Mutating an antibody Fv against a putative Se/S carrier protein-like domain

The target is a putative Se/S carrier protein-like domain-containing protein from Eubacteriales.

Target sequence: MDCLGIMESGNYVYKLCSILEKKGYVFEVVSVPCHIAKSGCGYCLKFPEEYMDLVVNEAYVNKMPILEIYQVKPGFKKNKYTLIK

Starting Fv, numbered sequentially along each chain: VH: QVQLQESGPGLVKPSETLSLTCTVSGGSISGYIWSWIRQPPGKGLEWIGYISDSGTANYNPSLKSRVTISVDTAKNQFSLNLNSVTAADTAVYYCARLDTAEAPSGVEVLVMAVWGQGTPVTVSS VL: DIVMTQSPLSLPVTPGEPASMSCRSSQSLLHSIVGNLLDWYLQKPGQSPQLLIYLASTRFSGVSDRFSGSGSGTNFTLKISRVEAEDVGVYYCMQSLEYPRTFGPGTKVDIK

Here is the predicted structure of the unmutated complex.
């Protein structure tokens, strides 16, 4: 199951994505879905749930903490989002 | 209907490890997030941490250096280990399942909807 | 950590009459997408806690409509419209905005 990691800025999302890629983990930067967008469009990190500890810890040690995490459940017409962190 | 039951030793000596198991019946451990909460005698509730069915855990920072939560999907159980206990760790320990609940926006949140009966643990020499 | 406080700590009640109790948080619990991340639990004597209200005002499944929650931001209220004997116990608020989840100290409701 996929998670969306919300960060303070899109710059942090891209930087974290780059850091993780250099460690051999390729995750996707995606637009924040409108259902969970606070002030319009932005970017977030999409990663499988099993990588939660890796993503959160890398963000923390680089002083770019993950602010919120949503779990994504696929739906027929639209996805379902659960705020988990 | 799902039921949760805590089990483990009721008495633990100081400096030793407190080990508890929550057994899930009437439902599957898969697809849910599971939590431990404790309540010292005559006091309020303290959240210890959670674990997902994939093994991802999050702990109260006040306990993080001493606590491990684990899941065993084959046994339909999850567990709590608390190292180096002192008298301050004397409490009733509860396990709980986090259920999804819908907000008006259609986004879901997690609530502790199902609780075990609780198991008292005393730390005494 | 978000500090939760509750008042009164002890609330003597008379069956058939209304009761009200307060919960306050050290920071706003209002989330722009989901609302106020504030839950209420009742722990009856000798029992484990049970969920009453989530998102400040939504009753959990099976909870009597005598219970209602209100408030926003840092101030929240739980009301019982007509107290019954089985309402005796300790009422805890809990914030779920961030980890660690934190509970208030409880309001002990008891029959006069």
């Amino acid at each position: 199951m996929d998670c969306l990691g919300i960060m303070e800025s899109g710059n942090y999302v891209y930087k974290l994505c780059s850091i993780l890629e250099k460690k051999g983990y390729v995750f996707e930067v995606v637009s924040v879905p409108c259902h969970i967008a606070k002030s319009g469009c932005g970017y977030c990190l999409k990663f499988p749930e099993e990588y939660m500890d890796l993503v959160v810890n890398e963000a923390y040690v680089n002083k770019m903490p993950i602010l919120e995490i949503y779990q994504v459940k696929p739906g027929f017409k639209k996805n379902k989002y659960t705020l988990i962190k | 209907q799902v039921q949760l039951q805590e089990s483990g030793p009721g008495l633990v000596k100081p400096s030793e490890t407190l080990s508890l198991t929550c057994t899930v019946s009437g439902g599957s451990i898969s697809g849910y997030i599971w939590s431990w909460i404790r309540q010292p005698p005559g006091k309020g509730l303290e959240w210890i941490g959670y674990i997902s069915d994939s093994g991802t855990a999050n702990y109260n920072p006040s306990l993080k250096s001493r606590v491990t939560i684990s899941v065993d999907t084959a046994k339909n159980q999850f567990s709590l280990n608390l190292n180096s206990v002192t008298a301050a760790d004397t409490a009733v320990y509860y396990c709980a399942r986090l259920d999804t609940a819908e907000a008006p926006s259609g986004v879901e949140v997690l609530v502790m909807a199902v609780w075990g009966q609780g198991t008292p643990v005393t730390v005494s020499s | 950590d978000i500090v939760m406080t509750q008042s009164p700590l002890s609330l003597p009640v008379t069956p058939g009459e209304p009761a009200s109790m307060s919960c306050r948080s050290s920071q706003s619990l209002l989330h722009s997408i989901v609302g106020n991340l504030l839950d209420w639990y009742l722990q009856k004597p000798g029992q484990s806690p049970q969920l009453l209200i989530y998102l400040a005002s939504t009753r959990f499944s099976g909870v009597s409509d005598r219970f209602s929650g209100s408030g926003s931001g840092t101030n929240f209220t739980l009301k019982i419209s007509r107290v019954e004997a089985e309402d005796v116990g300790v009422y805890y608020c809990m914030q779920s905005l961030e980890y660690p989840r934190t509970f208030g100290p409880g309001t002990k409701v008891d029959i006069k």

Each effect described here was judged from a modelled complex, so structures and outcomes alike are computed, not measured.

Round 1. The binder bearing VH L110V and VL I33F was predicted to stick to the target far less well than the parent sequence. VH Leu110, in CDR-H3, had packed against target Thr82 and Ile84, and VL Ile33, in CDR-L1, against target Ile36 and Lys38. The variant could not be placed reliably on the target. A shorter valine may have fallen short, or a bulkier phenylalanine may not have fitted.

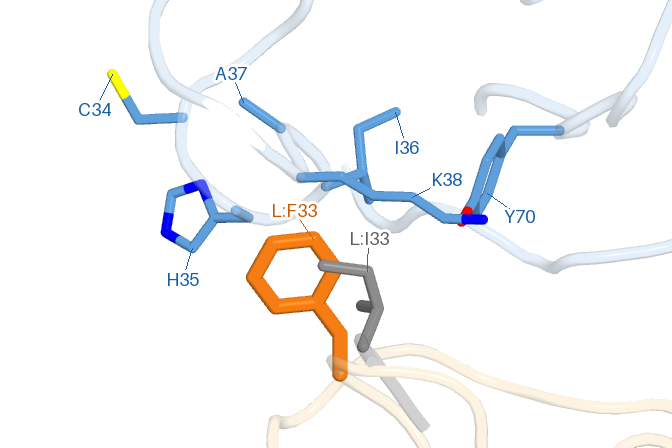
VL I33F near target Ile36, Lys38 and Tyr70, with the old side chain gray, the new one orange and target residues blue. The close-ups each come from a single predicted structure, whose polar contacts are dashed; the text follows the consensus of the predictions, so the two can differ.

Round 2. VH S52F, in CDR-H2, pushed predicted binding upward. Serine had only grazed target Glu49, whereas phenylalanine lay against target Glu49, Met52 and Ile84. The ring probably helped by covering nonpolar surface that serine could not reach. VH Ser54 also gained a hydrogen bond to target Glu49, while VH Thr56 lost its packing on target Met52. This variant became the parent sequence.

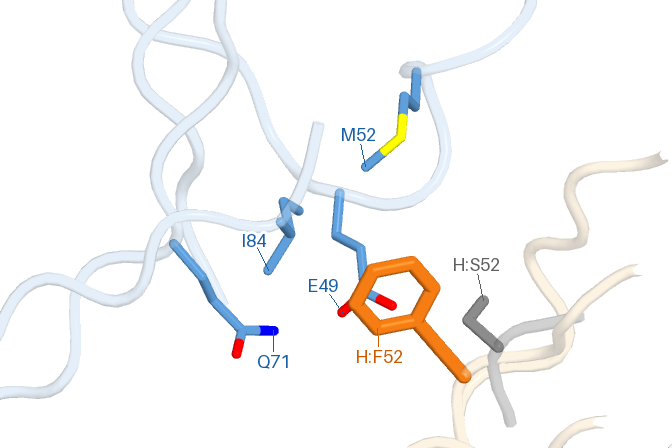
VH S52F with target Glu49, Met52, Gln71 and Ile84.

Round 3. With VH Y50I and VL I33L, modelled target engagement was comparable to that of the parent sequence. VH Tyr50, in CDR-H2, had brushed target Met52, Ile84 and Lys85, and isoleucine made no lasting contact. VL Leu33 kept the packing on target Ile36 but not on Lys38. The lost contacts apparently contributed little here, and neither mutation was kept.

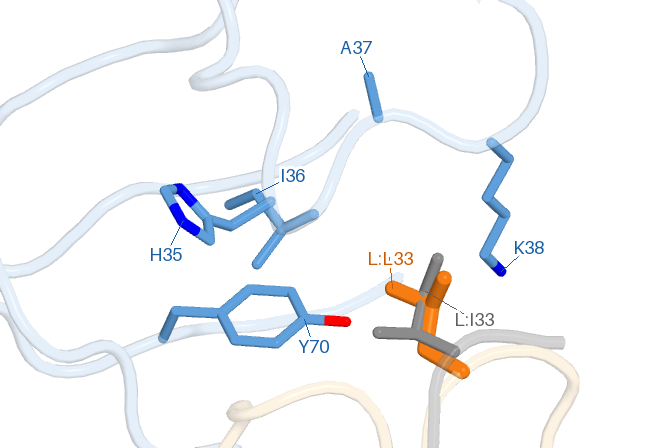
VL I33L with target Ile36, Lys38 and Tyr70.

Round 4. Swapping in VH T56V left an equally good predicted binder. This CDR-H2 threonine had only skimmed target Glu49, Glu50 and Met52. Valine, similar in shape but lacking the hydroxyl, packed on target Glu50, and VH Val107 picked up target His35. The added contacts brought no clear benefit, and the parent sequence stood.

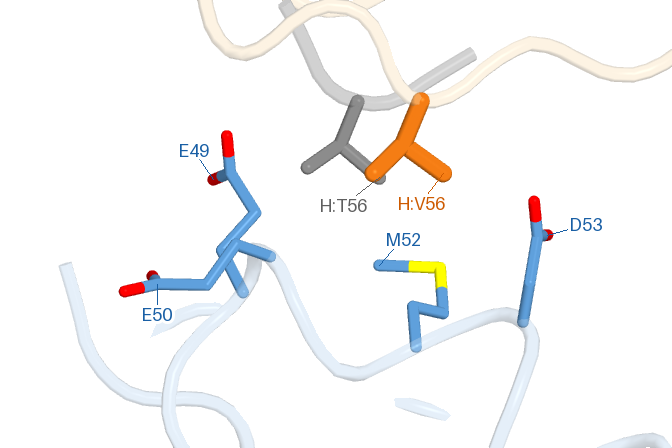
VH T56V with target Glu49, Glu50, Met52 and Asp53.

Round 5. In the variant with VL I33L alone, the computed association with the target was about as strong as in the parent sequence. Leucine again held target Ile36 and let go of Lys38, while the VH Ser105 backbone gained a hydrogen bond to target His35. Either aliphatic isomer seemed adequate beside the hydrophobic Ile36. Isoleucine stayed.

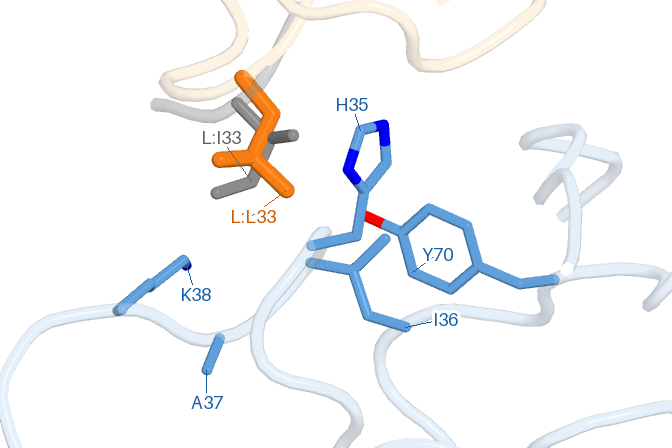
VL I33L beside target His35, Ile36 and Lys38.

Round 6. The binder carrying VH A101P and VH A113G was predicted to hold the target better than the parent sequence. Neither CDR-H3 position made steady target contact before or after. Elsewhere in the loop, however, VH Thr100 gained a hydrogen bond to target Lys73, and VH Glu108 packed against that lysine. Proline restricts a backbone and glycine loosens it, so the pair may have adjusted the loop's shape. Their separate contributions were unknown, and both entered the parent sequence.

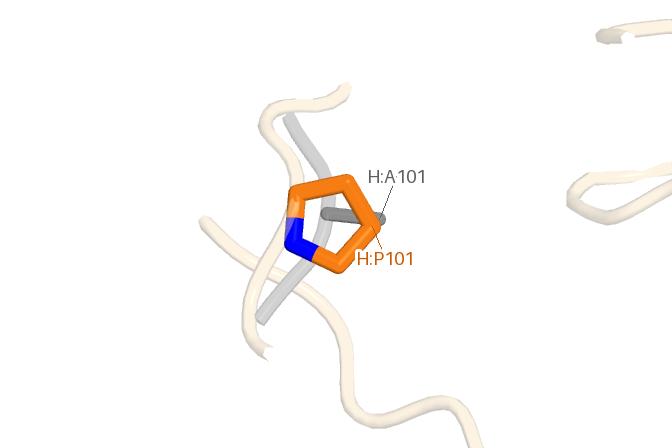
VH A101P, with no target residue close enough to be drawn.

Round 7. Together, VH F52Y and VH V107P drove predicted binding sharply downward. VH Tyr52 touched the same target residues as phenylalanine: Glu49, Met52 and Ile84. In CDR-H3, VH Val107 had rested on target Tyr70, but proline met target Ile36 instead. VH Thr100 gained packing on target Thr82, and VH Glu108 lost its packing on target Lys73. Proline may have distorted the loop just before Glu108, though a cost from the tyrosine hydroxyl could not be excluded. Both mutations were dropped.

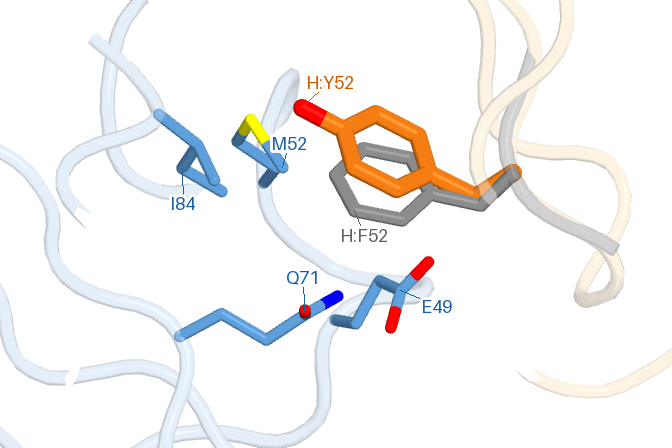
VH F52Y with target Glu49, Met52, Gln71 and Ile84.

Round 8. Tried on the updated parent sequence, VH T56V had little effect on modelled engagement. Threonine now formed a hydrogen bond to the backbone of target Glu49, which valine replaced with packing on target Glu49 and Glu50. VH Glu108 no longer packed on target Lys73. Trading the polar contact for nonpolar ones appeared roughly even, and threonine remained.

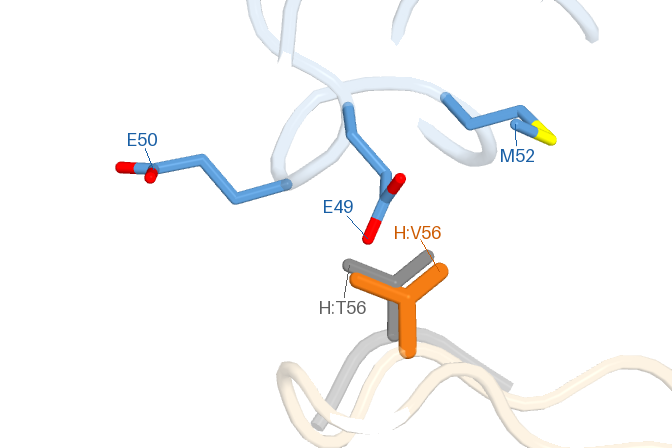
VH T56V with target Glu49, Glu50 and Met52.

Round 9. Introducing VH A57T, in CDR-H2, left predicted affinity about where it was. Alanine and threonine both made only glancing contact with target Asp53. VH Thr56 gained packing on target Met52, and VH Asp53 no longer sat close to the like-charged target Glu49, but VH Glu108 lost its packing on target Lys73. These shifts yielded no net advantage, and the mutation was not adopted in this round.

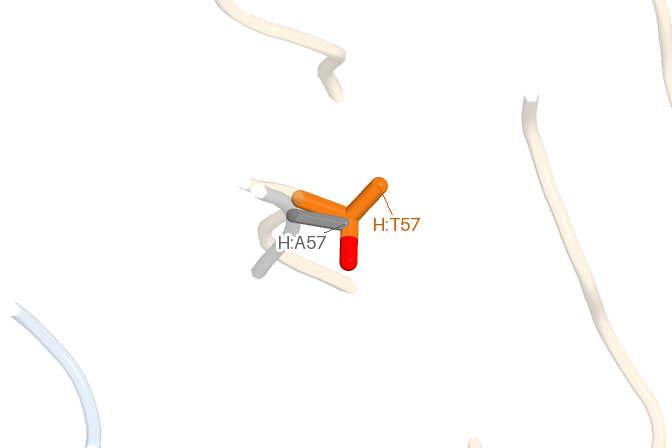
VH A57T, with no target residue near enough to be shown.

Round 10. In the VH T56V and VH L98Y variant, the predicted interaction was about as strong as in the parent sequence. VH Val56 again exchanged the hydrogen bond for packing on target Glu49 and Glu50. VH position 98, in CDR-H3, made no steady target contact as leucine or tyrosine, so the ring added no direct grip. VH Thr100 gained packing on target Thr82, but the parent sequence was unchanged.

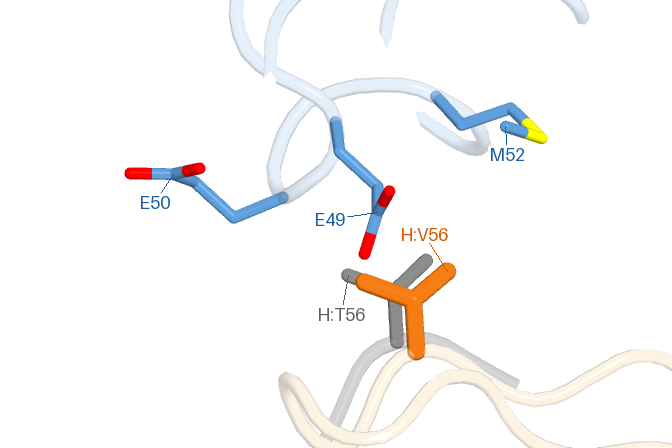
VH T56V beside target Glu49, Glu50 and Met52.

Round 11. The binder bearing VH F52L and VH T100S was expected to stick about as well as the parent sequence. VH Leu52 packed only on target Glu49, giving up Met52 and Ile84, while VH Ser100 preserved the hydrogen bond to target Lys73, as a hydroxyl-bearing residue could. VH Tyr50 gained a hydrogen bond to the target Ile84 backbone, and VH Glu108 lost its packing on target Lys73. The new bond may have offset the reduced hydrophobic coverage. Neither mutation was retained.

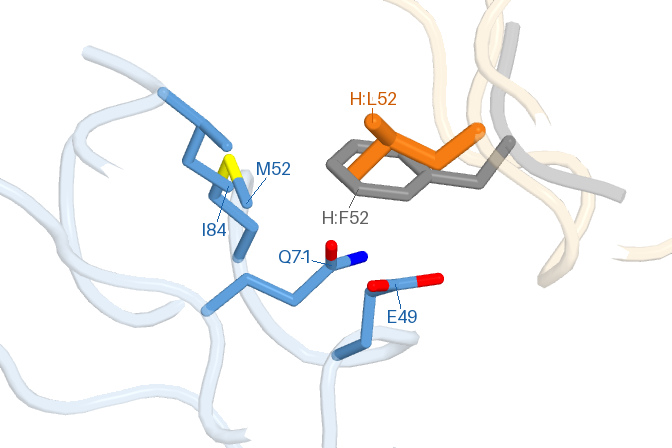
VH F52L with target Glu49, Met52, Gln71 and Ile84.

Round 12. VH T56I with VL Y99F moved predicted binding essentially nowhere. VH Ile56, like valine, traded a hydrogen bond for packing on target Glu49 and Glu50. In CDR-L3, VL Phe99 still lay against target Lys85 but lacked the hydroxyl that had bonded to the target Ile84 backbone. VH Tyr50 bonded to that backbone instead, possibly compensating, and VH Glu108 shifted its packing from target Lys73 to Lys80. The parent sequence stood.

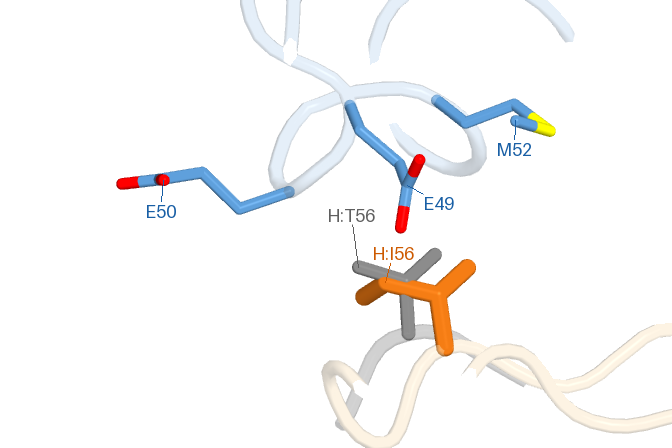
VH T56I with target Glu49, Glu50 and Met52.

Round 13. With VH S54H, in CDR-H2, computed engagement was similar to that of the parent sequence. Histidine kept serine's hydrogen bond and packing with target Glu49 and also reached Glu50, while VH Glu108 lost its packing on target Lys73. Both side chains can donate a hydrogen bond to a carboxylate, which may explain why they were interchangeable. Serine stayed.

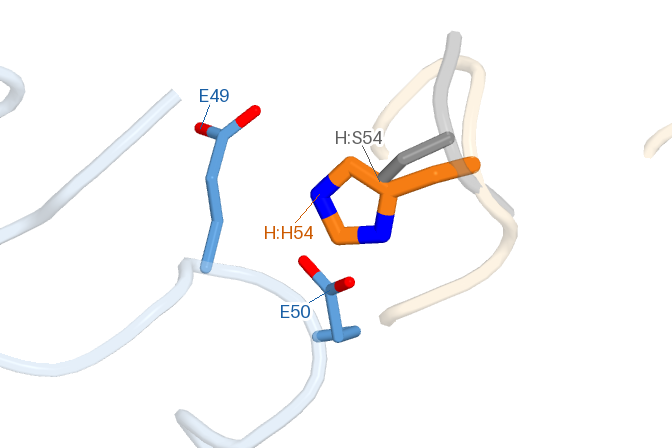
VH S54H with target Glu49 and Glu50.

Round 14. Swapping in VH A57K and VH V107F left a much weaker predicted binder. VH Lys57 merely brushed target Asp53, as alanine had, and formed no salt bridge. VH Phe107 spread beyond target Tyr70 to His35, Ile36 and Tyr81. VH Thr56 and Thr100 gained packing on target Met52 and Thr82, respectively, but VL Ile33 lost target Lys38 and VH Glu108 lost its packing on target Lys73. The ring may have crowded the site despite touching more of it, although the lysine could also have contributed. Both were discarded.

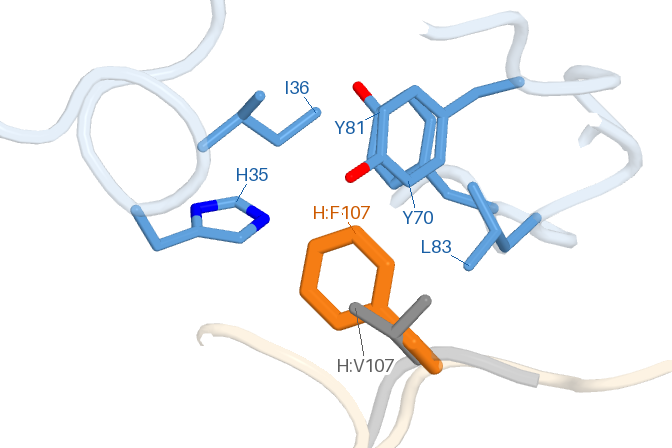
VH V107F with target His35, Ile36, Tyr70, Tyr81 and Leu83.

Round 15. In the variant with VH A57T and VL Y99K, the predicted hold on the target was stronger than in the parent sequence. VH Thr57 still only grazed target Asp53, and VL Lys99 gave up tyrosine's contacts with target Ile84 and Lys85. However, VH Tyr50 now packed on target Lys85 and hydrogen-bonded to its backbone, and VH Thr56 packed on target Met52. Since A57T alone had been neutral, Y99K probably mattered, alone or with its partner. Removing the VL ring may have let Lys85 settle against VH Tyr50. Both mutations joined the parent sequence.

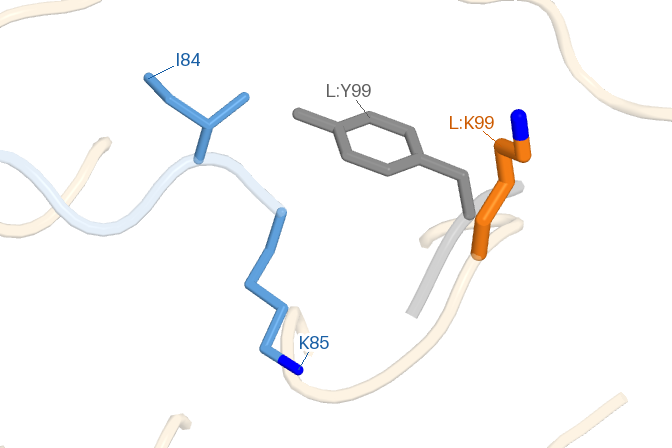
VL Y99K with target Ile84 and Lys85.

Round 16. The binder bearing VH F52Q and VH T57L was predicted to stick less well than the parent sequence. VH Gln52 hydrogen-bonded to and packed on target Glu49 but left Met52 and Ile84. VH Leu57 remained marginal beside target Asp53. VH Ser54 gained packing on target Glu49, and VH Asp53 was no longer near that residue. Leucine at VH position 52 had lost the same packing without an evident penalty, so glutamine's polarity, or the mutation at 57, may have been responsible. Neither was kept.

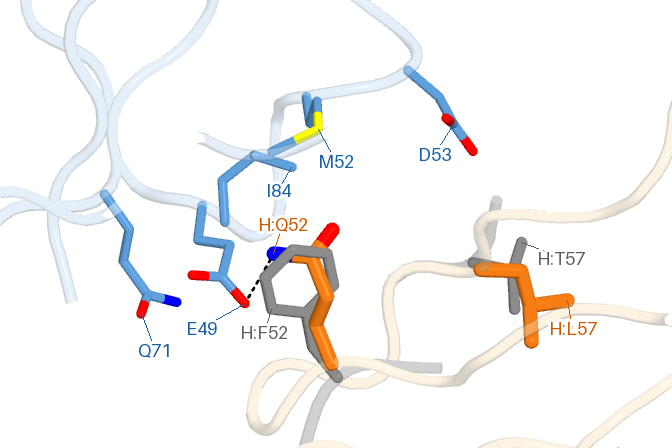
VH F52Q and VH T57L with target Glu49, Met52, Asp53 and Ile84.

Round 17. VH L110V with VL I33A pushed predicted binding downward. VH Val110 only skimmed target residues Thr82 to Lys85, where leucine had packed on Thr82 and Ile84. VL Ala33 lost target Ile36 and Lys38 and just brushed Tyr70. VH Thr100 gained packing on target Thr82, but shortening two hydrophobic side chains probably cost more. L110V had also appeared in round 1, though never alone, so its share remained uncertain. Both mutations were dropped.

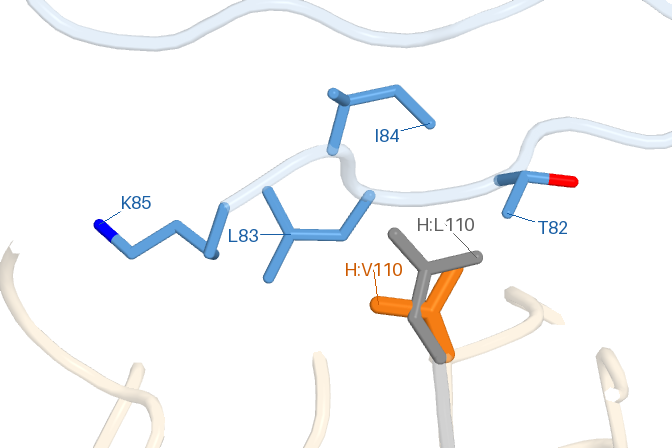
VH L110V with target Thr82, Leu83, Ile84 and Lys85.

The best design came from round 15 and carried VH S52F, A57T, A101P and A113G, plus VL Y99K. It was predicted to bind far better than the starting Fv, with a confidently modelled interface.

Final sequence: VH: QVQLQESGPGLVKPSETLSLTCTVSGGSISGYIWSWIRQPPGKGLEWIGYIFDSGTTNYNPSLKSRVTISVDTAKNQFSLNLNSVTAADTAVYYCARLDTPEAPSGVEVLVMGVWGQGTPVTVSS VL: DIVMTQSPLSLPVTPGEPASMSCRSSQSLLHSIVGNLLDWYLQKPGQSPQLLIYLASTRFSGVSDRFSGSGSGTNFTLKISRVEAEDVGVYYCMQSLEKPRTFGPGTKVDIK

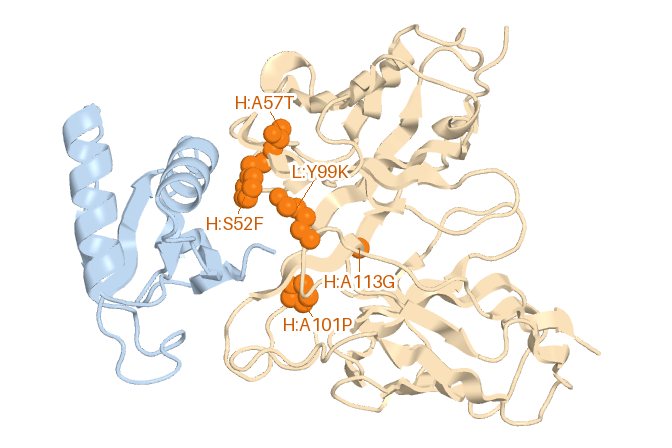
The final complex, with the target pale blue, the binder pale orange and side chains that differ from the start as orange spheres.

The predictions favored a CDR-H3 anchored along the target's Lys80 to Ile84 segment. VH Glu108 paired its backbone with target Tyr81 and Leu83, hydrogen-bonded to Thr82 and formed a salt bridge with Lys73, while VH Glu102 formed one with target Lys80. Acidic side chains complemented these lysines, though neither glutamate was varied. A small hydroxyl-bearing residue at VH 100 also suited target Lys73, and the Pro101 and Gly113 pair appeared to help indirectly.

Around target Glu49, Met52 and Ile84, the models preferred a large hydrophobic residue at VH 52, with a hydrogen-bond donor at VH 54. VH 56 tolerated threonine, valine or isoleucine. Target Lys85 was held by VH Tyr50, the VL Leu97 backbone and VL Arg101, with no ring needed at VL 99. VL His31 engaged target Glu68 and Leu83, and VL Val34 also covered Leu83.

The predictions further favored keeping medium-sized aliphatic side chains: valine at VH 107 against target Tyr70, leucine at VH 110 against target Thr82 and Ile84, and isoleucine or leucine at VL 33 against target Ile36. They argued against proline or phenylalanine at VH 107, valine at VH 110, phenylalanine or alanine at VL 33, and glutamine or possibly tyrosine at VH 52, although each of these was tried only alongside another mutation.